# Mutating a nanobody against a DUF5615 domain-containing protein

The target is a DUF5615 domain-containing protein from Neopusillimonas.

Target sequence: MPEHKLFIDECLSPKLVQHAIKAGFYHTTCVRDRGLSGISDAKLAQLLAKENYILITHNSIDFRGHPPGSGGLYKHLAIHSGLICLNSELTISRAIMTELFSAALNKLIELPDLINHAMEVTLKADHTIEIMIYELSSHSDF

Starting nanobody, numbered sequentially along the chain: QVQLVESGGGLVQAEGSLRLSCLVSGDILDYFSIGWYRQAPGKQREFVARITFDDYTFYADSVRGRFTISKDNSKKTLYLQMGSLQPEDTAVYYCRLQNYYSYWGQGTQVTVSS

Here is the predicted structure of the unmutated complex.
Amino acid sequence: MPEHKLFIDECLSPKLVQHAIKAGFYHTTCVRDRGLSGISDAKLAQLLAKENYILITHNSIDFRGHPPGSGGLYKHLAIHSGLICLNSELTISRAIMTELFSAALNKLIELPDLINHAMEVTLKADHTIEIMIYELSSHSDF
Amino acid sequence: QVQLVESGGGLVQAEGSLRLSCLVSGDILDYFSIGWYRQAPGKQREFVARITFDDYTFYADSVRGRFTISKDNSKKTLYLQMGSLQPEDTAVYYCRLQNYYSYWGQGTQVTVSS
């Protein structure tokens, strides 16, 4: 079974670390637990690419641009272990972020890796969850 | 693959009650959000209610206070308790897995007479 190393961004609850560990993602960590509070997004992206962590965030524009995949810090990386973006067309709440996080993990279990890809997990206005995966790196067309 | 089977629909008079069930395959209620949608003739499917894997509930404004979504993971069953039913609640009711891909049941007809 592939082992996915997850890094939970500062914008999300640290309680998601324990959620991921209970789901079998034993290498999950976060900004607080690594003592990285205040790290710039640029330094974080470089660190996670070097240490082979998948970044999970809901403040996605700096990492993958707007529209998704058009730019951002991850578009300038030659190789990275993946980016997961949690999005909502409805209100944002801890319950909704936890719901989207769980959906992302359930999808990630099906994948060997997320190398040079982004995963967008979106709660749509009709209350369905849409998952989109696309290539995002310095070698991608987006 | 996931299979979803709705049941419990029928004809009921206005102000009546009905309980819908959705039997699901596998352990999906432990890991996935699941919900109810409905479609009246000539209309698009609309959201009714959903319940998250960790038991948070969300309702459409039109049913809030009248309908209750719940689940029993050991019985692999999702429920919709519908109270104070009105003719505008007449529709085919579908259960749906909320994560990627359209995992829909076959639907169960609810008809509310005046």

All structures and binding effects described here were predicted by computation, and none was measured.

## Thr52Ser/Tyr56Ile

Thr52Ser/Tyr56Ile was predicted to diminish binding sharply relative to the starting design. In the nanobody's CDR2 loop, Thr52 had rested against target Glu99 and Tyr56 against target Ala95, both on a helix. Serine lacks threonine's methyl group, and isoleucine replaces a flat ring with a branched chain. Either could have spoiled the fit, but the variant could not be placed reliably on the target.

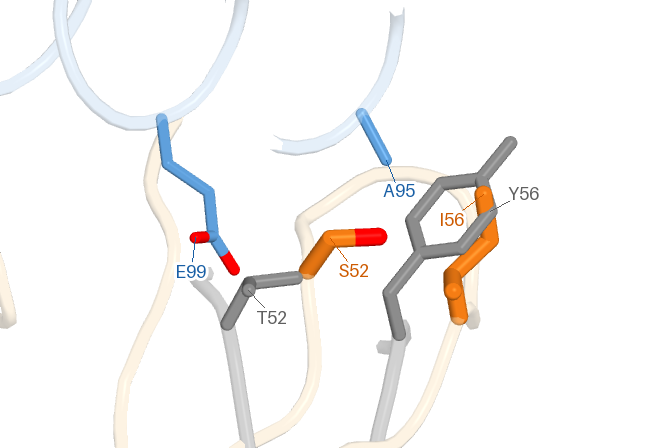
Thr52Ser and Tyr56Ile beside target Ala95 and Glu99, with old side chains in gray, new ones in orange and target residues in blue. The close-ups each come from a single predicted structure, whose polar contacts are dashed; the description keeps to bonds found in a majority of the models.

## Asn99Trp/Tyr100Arg

Predicted binding was much weaker with Asn99Trp/Tyr100Arg, both in CDR3. Asn99 had only grazed target Ala103, Asn106 and Ile129, while Tyr100 had packed against target Lys107 and Ile131 and hydrogen-bonded to Glu110. No trustworthy pose emerged. Tryptophan may have been too bulky, or arginine a poor substitute for a ring lying beside a positively charged lysine.

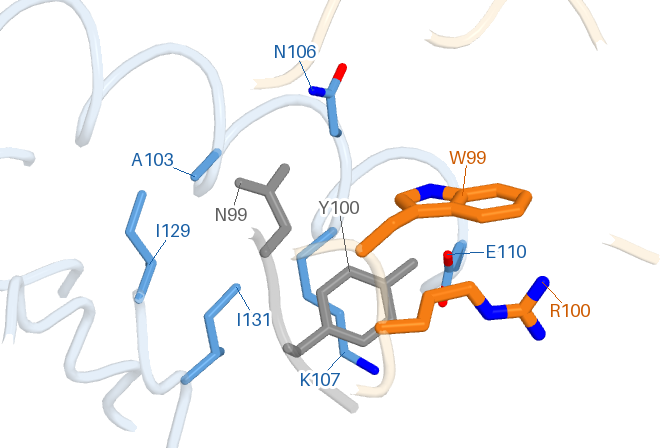
Asn99Trp and Tyr100Arg, laid onto the earlier pose, near target Ala103, Asn106, Lys107, Glu110, Ile129 and Ile131.

## Tyr31Asp/Tyr100Arg

Tyr31Asp/Tyr100Arg ranked lower than the starting design. Tyr31, in CDR1, had hydrogen-bonded through its backbone to target Ser102 and Asn106. Aspartate could in principle keep such bonds, but the variant's position was too uncertain to tell. It shared the loss of the Tyr100 ring with the previous variant, which cast suspicion on that change without isolating it.

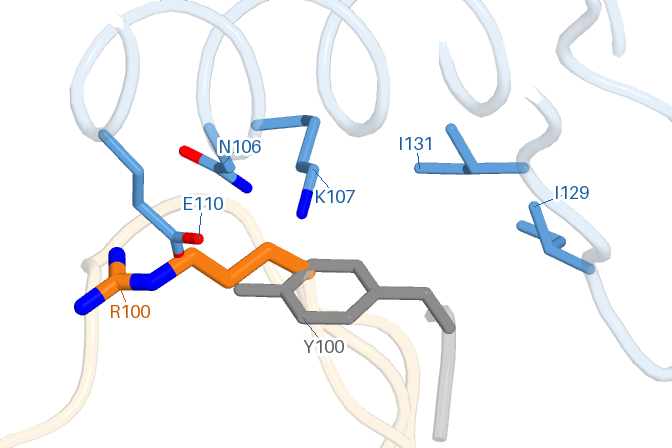
Tyr100Arg, laid onto the earlier pose, near target Lys107, Glu110 and Ile131.

## Tyr56Trp/Tyr100Phe

The modelled interaction got far weaker with Tyr56Trp/Tyr100Phe, although both positions stayed aromatic. Phenylalanine lacks the hydroxyl that suited Tyr100 to bonding with target Glu110, and tryptophan brings a larger ring to the spot beside target Ala95. With no dependable pose, the two effects could not be separated.

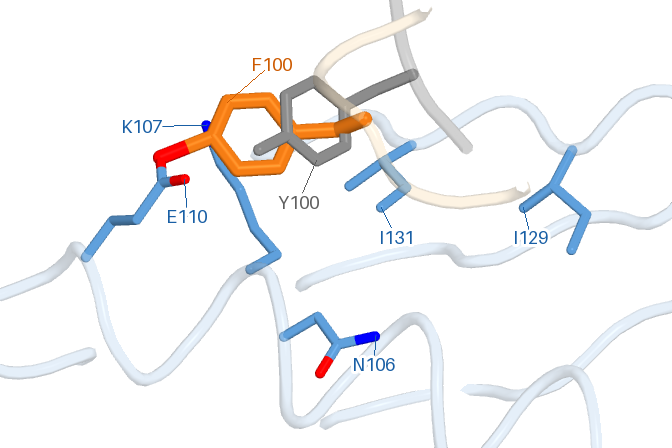
Tyr100Phe near target Lys107, Glu110 and Ile131.

## Phe53Gln/Tyr56Asp

Phe53Gln/Tyr56Asp was predicted to boost binding and became the best design so far. Phe53 had lain against target His19, Thr98 and Ser102; of these, glutamine kept only Ser102. Asp56 packed against target Ala95, as the tyrosine had. The thinner contacts did not explain the gain, though this partly polar surface may suit smaller, polar side chains in CDR2. Both mutations were carried forward.

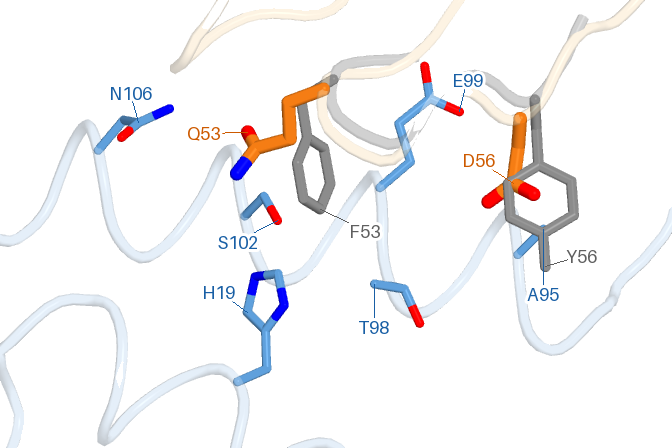
Phe53Gln and Tyr56Asp near target His19, Ala95, Thr98, Glu99 and Ser102.

## Phe32Trp/Gln98Asn

Adding Phe32Trp/Gln98Asn made a better predicted binder, and both mutations were kept. In CDR1, Phe32 had touched target Asn106, and the larger tryptophan reached Ala103 as well. In CDR3, Asn98 retained glutamine's hydrogen bond to the backbone of target His127 and packed against the strand residues Thr128 and Ile129. The pair plausibly fitted more snugly against helix and strand, though neither mutation could be credited alone.

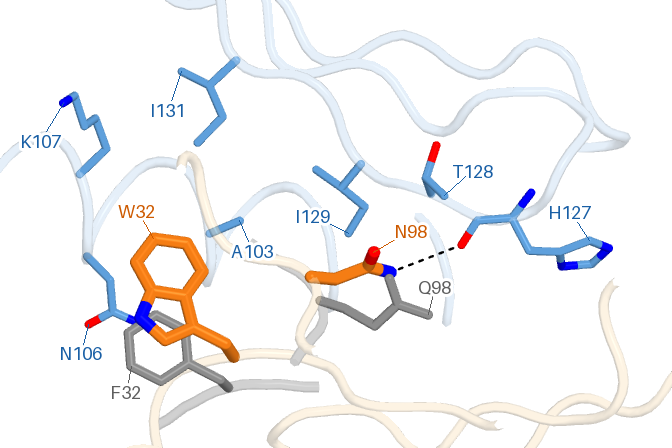
Phe32Trp and Gln98Asn near target Ala103, Asn106, His127, Thr128 and Ile129.

## Trp32Val/Phe58Leu

Trp32Val/Phe58Leu ranked far below the best design so far. Trp32 had covered target Ala103 and Asn106, and Phe58, in CDR2, had leaned on target Ile96. The replacements were still hydrophobic, but smaller and without rings, so they may have left gaps along the helix. The prediction did not settle on a binding position.

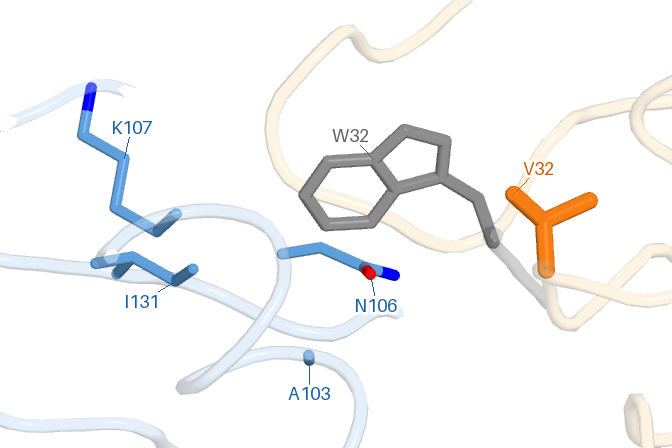
Trp32Val near target Ala103, Asn106, Lys107 and Ile131.

## Phe58Leu/Arg96Gly

With Phe58Leu/Arg96Gly, predicted binding was again much weaker. Besides removing the ring next to target Ile96, this variant stripped away the CDR3 arginine side chain that had packed against target Thr128. Glycine offers no such surface and makes the backbone more flexible. Lost packing was a reasonable explanation, but there was no reliable pose to confirm it.

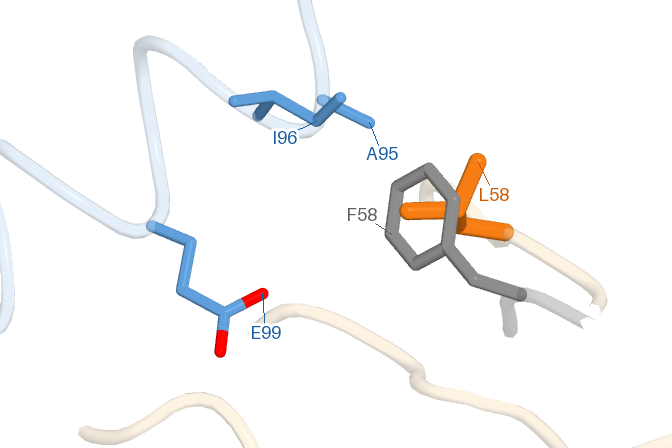
Phe58Leu near target Ala95, Ile96 and Glu99.

## Tyr31Leu/Phe58Gly

Tyr31Leu/Phe58Gly was a far poorer predicted binder, with no well-defined placement on the target. In the best design so far, Tyr31 both packed against target Asn106 and bonded to it through the backbone. Leucine removed that ring, while glycine left no side chain to meet target Ile96. The result fitted a need for Phe58, although another mutation had accompanied each change there.

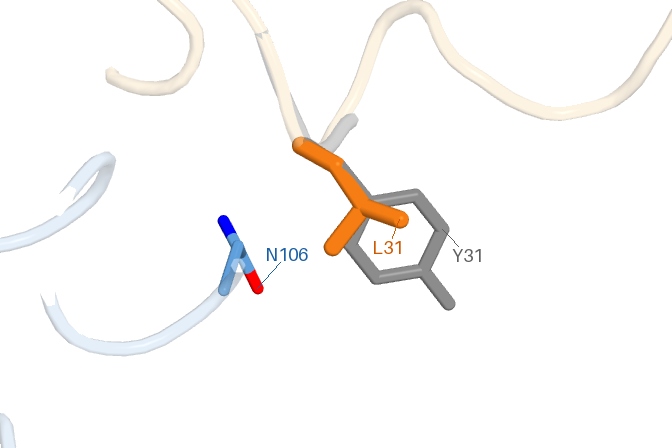
Tyr31Leu, laid onto the earlier pose, beside target Asn106.

## Arg96Lys/Asn98Asp

Arg96Lys/Asn98Asp was predicted to diminish binding greatly, conservative as both mutations looked. Arg96 and Asn98 had packed against target Thr128, with Asn98 also touching Ile129 and bonding to the backbone of His127. Lysine keeps arginine's charge but loses its flat tip. Aspartate keeps asparagine's shape but cannot normally donate a hydrogen bond to a backbone carbonyl. Either loss might have mattered, and the pose was too uncertain to say.

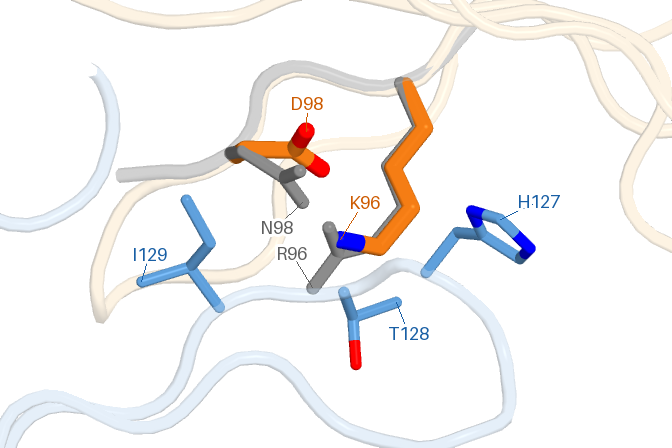
Arg96Lys and Asn98Asp, laid onto the earlier pose, near target His127, Thr128 and Ile129.

## Asp54Glu/Tyr101Arg

The modelled interaction got stronger with Asp54Glu/Tyr101Arg, which became the best design so far. At position 54 in CDR2, both acidic residues merely brushed target His19, Thr98 and Ser102. At position 101 in CDR3, neither tyrosine nor arginine made a lasting contact with the target. The contacts therefore offered no explanation for the improvement.

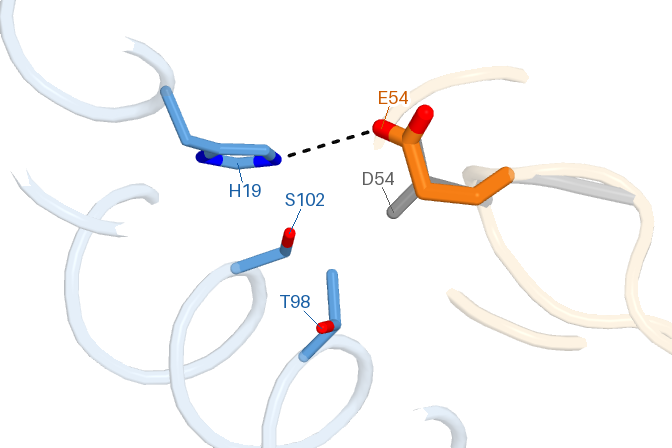
Asp54Glu near target His19, Thr98 and Ser102.

## Tyr31Met/Tyr100Arg

Tyr31Met/Tyr100Arg ranked far lower. Met31 lost the tyrosine's packing and backbone bond with target Asn106. Tyr100 had packed against target Lys107, Glu110 and Ile131 and hydrogen-bonded to Glu110, but arginine only skimmed Glu110, despite their opposite charges.

The losses spread: nanobody Trp32 left target Ala103, and nanobody Tyr37 and Gln53 lost hydrogen bonds to the backbone of target Asp126 and Glu99, respectively. The two replaced rings may have helped hold the whole nanobody in position.

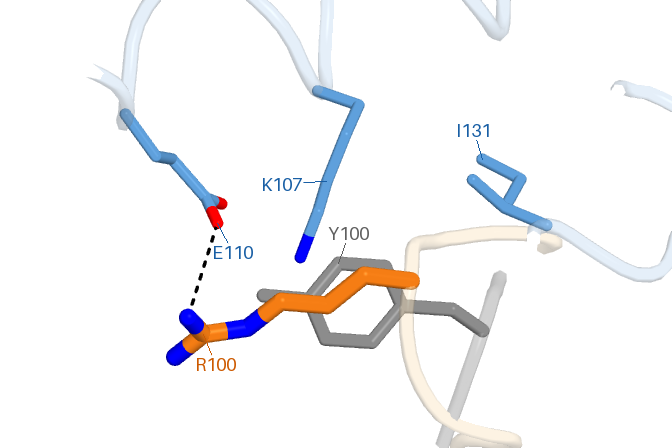
Tyr100Arg near target Lys107, Glu110 and Ile131.

## Arg96Trp/Asn98Tyr

Predicted binding fell steeply with Arg96Trp/Asn98Tyr. In the best design so far, both original residues lay against target Thr128, and Asn98 hydrogen-bonded to the backbone of target His127 and Ile129. Large rings may have crowded this strand and displaced those bonds, although no credible pose was available to show it.

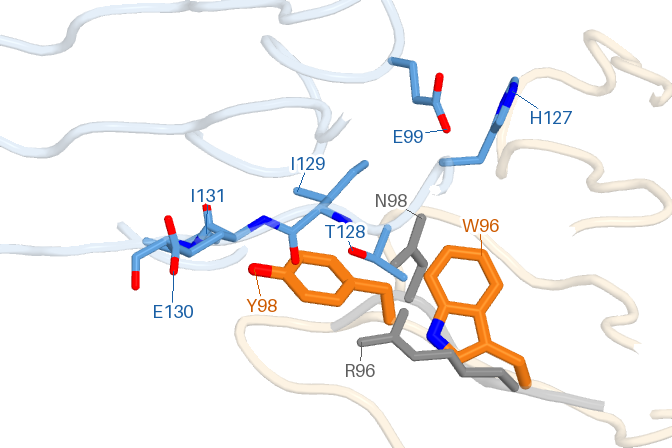
Arg96Trp and Asn98Tyr, laid onto the earlier pose, near target His127, Thr128, Ile129 and Ile131.

## Tyr100Trp/Ser102Gly

Tyr100Trp/Ser102Gly was predicted to boost binding, and both mutations were carried forward. Trp100 kept the packing against target Lys107 and Ile131 and extended it to Ile133. It gave up the contacts with target Glu110, including the hydrogen bond, and nanobody Asn98 lost its bond to the backbone of target His127.

Broader coverage of the strand's hydrophobic side chains may have outweighed those losses. Nanobody position 102 had no stable target contact before or after, but glycine could have contributed by changing the shape of CDR3.

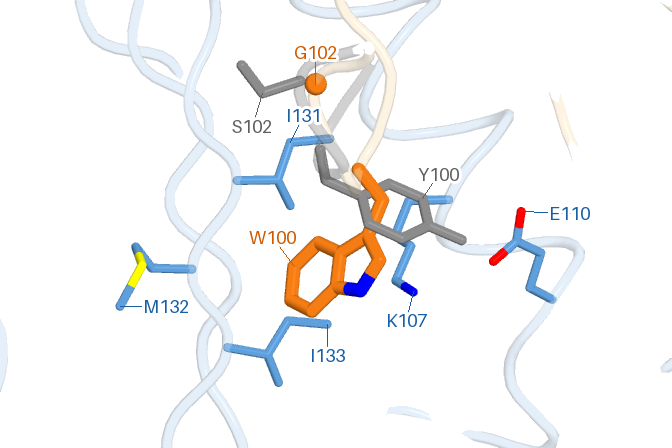
Tyr100Trp and Ser102Gly with target Lys107, Glu110, Ile131 and Ile133.

## Ser33His/Phe58Tyr

Ser33His/Phe58Tyr made a much poorer predicted binder. Ser33, in CDR1, had sat against target Glu99 and hydrogen-bonded to it, in a space that may be too tight for histidine. Tyrosine preserved the ring at position 58 but added a polar hydroxyl near the hydrophobic target Ile96. The variant could not be positioned with confidence, so both explanations remained tentative.

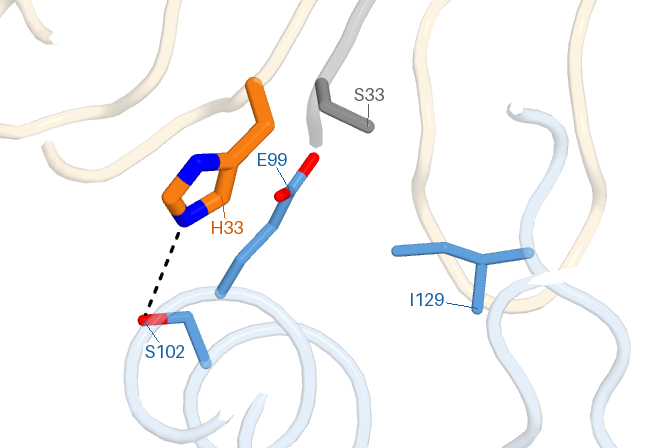
Ser33His near target Glu99, Ser102 and Ile129.

## Tyr31Lys/Thr52Ile

Tyr31Lys/Thr52Ile ranked lower than the best design so far. Lys31 preserved the backbone bond and packing with target Asn106, and Ile52 touched target Ala95 in addition to Glu99. Elsewhere, framework Tyr37 of the nanobody lost its hydrogen bond to the backbone of target Asp126. The local contacts did not account for the decline, though the distant loss suggested a shift in how the nanobody sat.

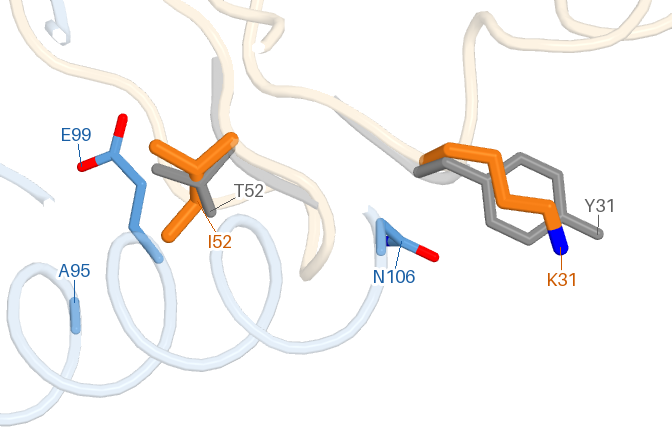
Tyr31Lys and Thr52Ile near target Ala95, Glu99 and Asn106.

## Thr52Lys/Arg96His

The modelled interaction got much weaker with Thr52Lys/Arg96His, and no reliable pose was found. Lysine might seem a natural partner for target Glu99, but it is far longer than Thr52, and nanobody Arg50 already formed a salt bridge with that glutamate. Histidine, meanwhile, may have been too short to reproduce the packing of Arg96 against target Thr128.

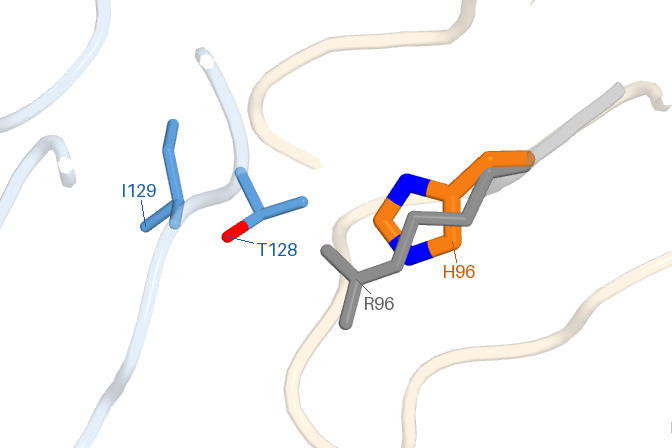
Arg96His, laid onto the earlier pose, near target Thr128 and Ile129.

## Thr52Lys/Arg96Asp

Thr52Lys/Arg96Asp also gave far weaker predicted binding and an unresolved pose. The threonine beside target Glu99 was again replaced by a long chain, while the arginine against target Thr128 became short and negatively charged. The lysine could explain this result and the previous one, but so could the loss of Arg96, since every variant that replaced it ranked far lower.

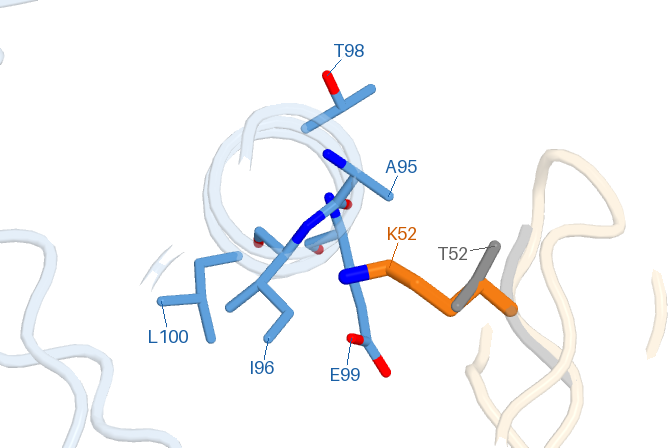
Thr52Lys, laid onto the earlier pose, near target Ala95, Ile96, Thr98 and Glu99.

## The final design

The best design overall carried Phe32Trp/Phe53Gln/Asp54Glu/Tyr56Asp/Gln98Asn/Tyr100Trp/Tyr101Arg/Ser102Gly. It ranked far above the starting nanobody, and its interface was predicted with confidence.

Final sequence: QVQLVESGGGLVQAEGSLRLSCLVSGDILDYWSIGWYRQAPGKQREFVARITQEDDTFYADSVRGRFTISKDNSKKTLYLQMGSLQPEDTAVYYCRLNNWRGYWGQGTQVTVSS

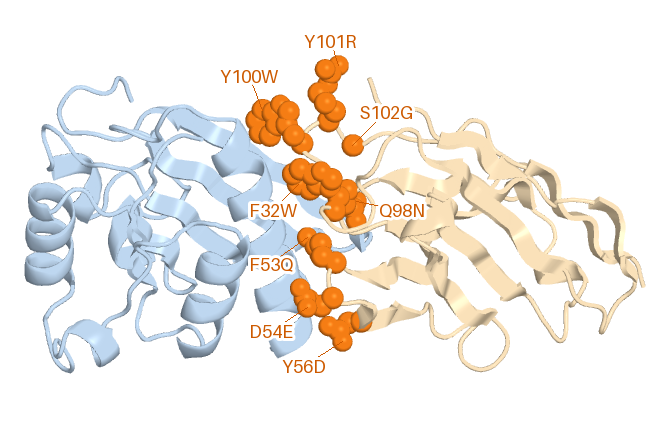
The whole final complex, with the target in pale blue, the nanobody in pale orange and side chains that differ from the start as orange spheres.

## What the predictions favor against this target

The predictions favor a binder that spans the target's helix from Ala95 to Lys107 and the neighboring strands. Target Glu99 was a hub in the final model: nanobody Arg50 formed a salt bridge with it, Ser33 hydrogen-bonded to it, Thr52 packed against it and Gln53 bonded to its backbone. Compact side chains with a hydroxyl appear to suit positions 33 and 52, with threonine preferred at 52. Polar residues at 53 and 56 were favored as a pair.

Aromatic rings were favored on either side of that hub. Nanobody Phe58 covered target Ile96, Tyr31 met Asn106, Trp32 spanned Ala103, Asn106, Lys107 and Ile131, and Trp100 lay against Lys107, Ile131 and Ile133. A hydrogen bond to target Glu110 appeared dispensable with tryptophan at 100.

Along the strands, the models favor a long arginine at nanobody position 96 against target Thr128, and a small amide at 98 bonding to the backbone of target Ile129. Nanobody Tyr37 bonded to the backbone of target Asp126 and His127, Phe47 packed against His127, and Arg50 reached Leu123 and His127. Those three nanobody residues were never varied, so their importance rests on the modelled contacts alone.

The predictions argue against removing the rings at nanobody positions 31, 32, 58 and 100, replacing Arg96, or putting bulky side chains at 33, 52 and 98. They also discourage adding a positive charge simply because a target glutamate is nearby. Every variant changed two residues, so these preferences are inferences from pairs of mutations.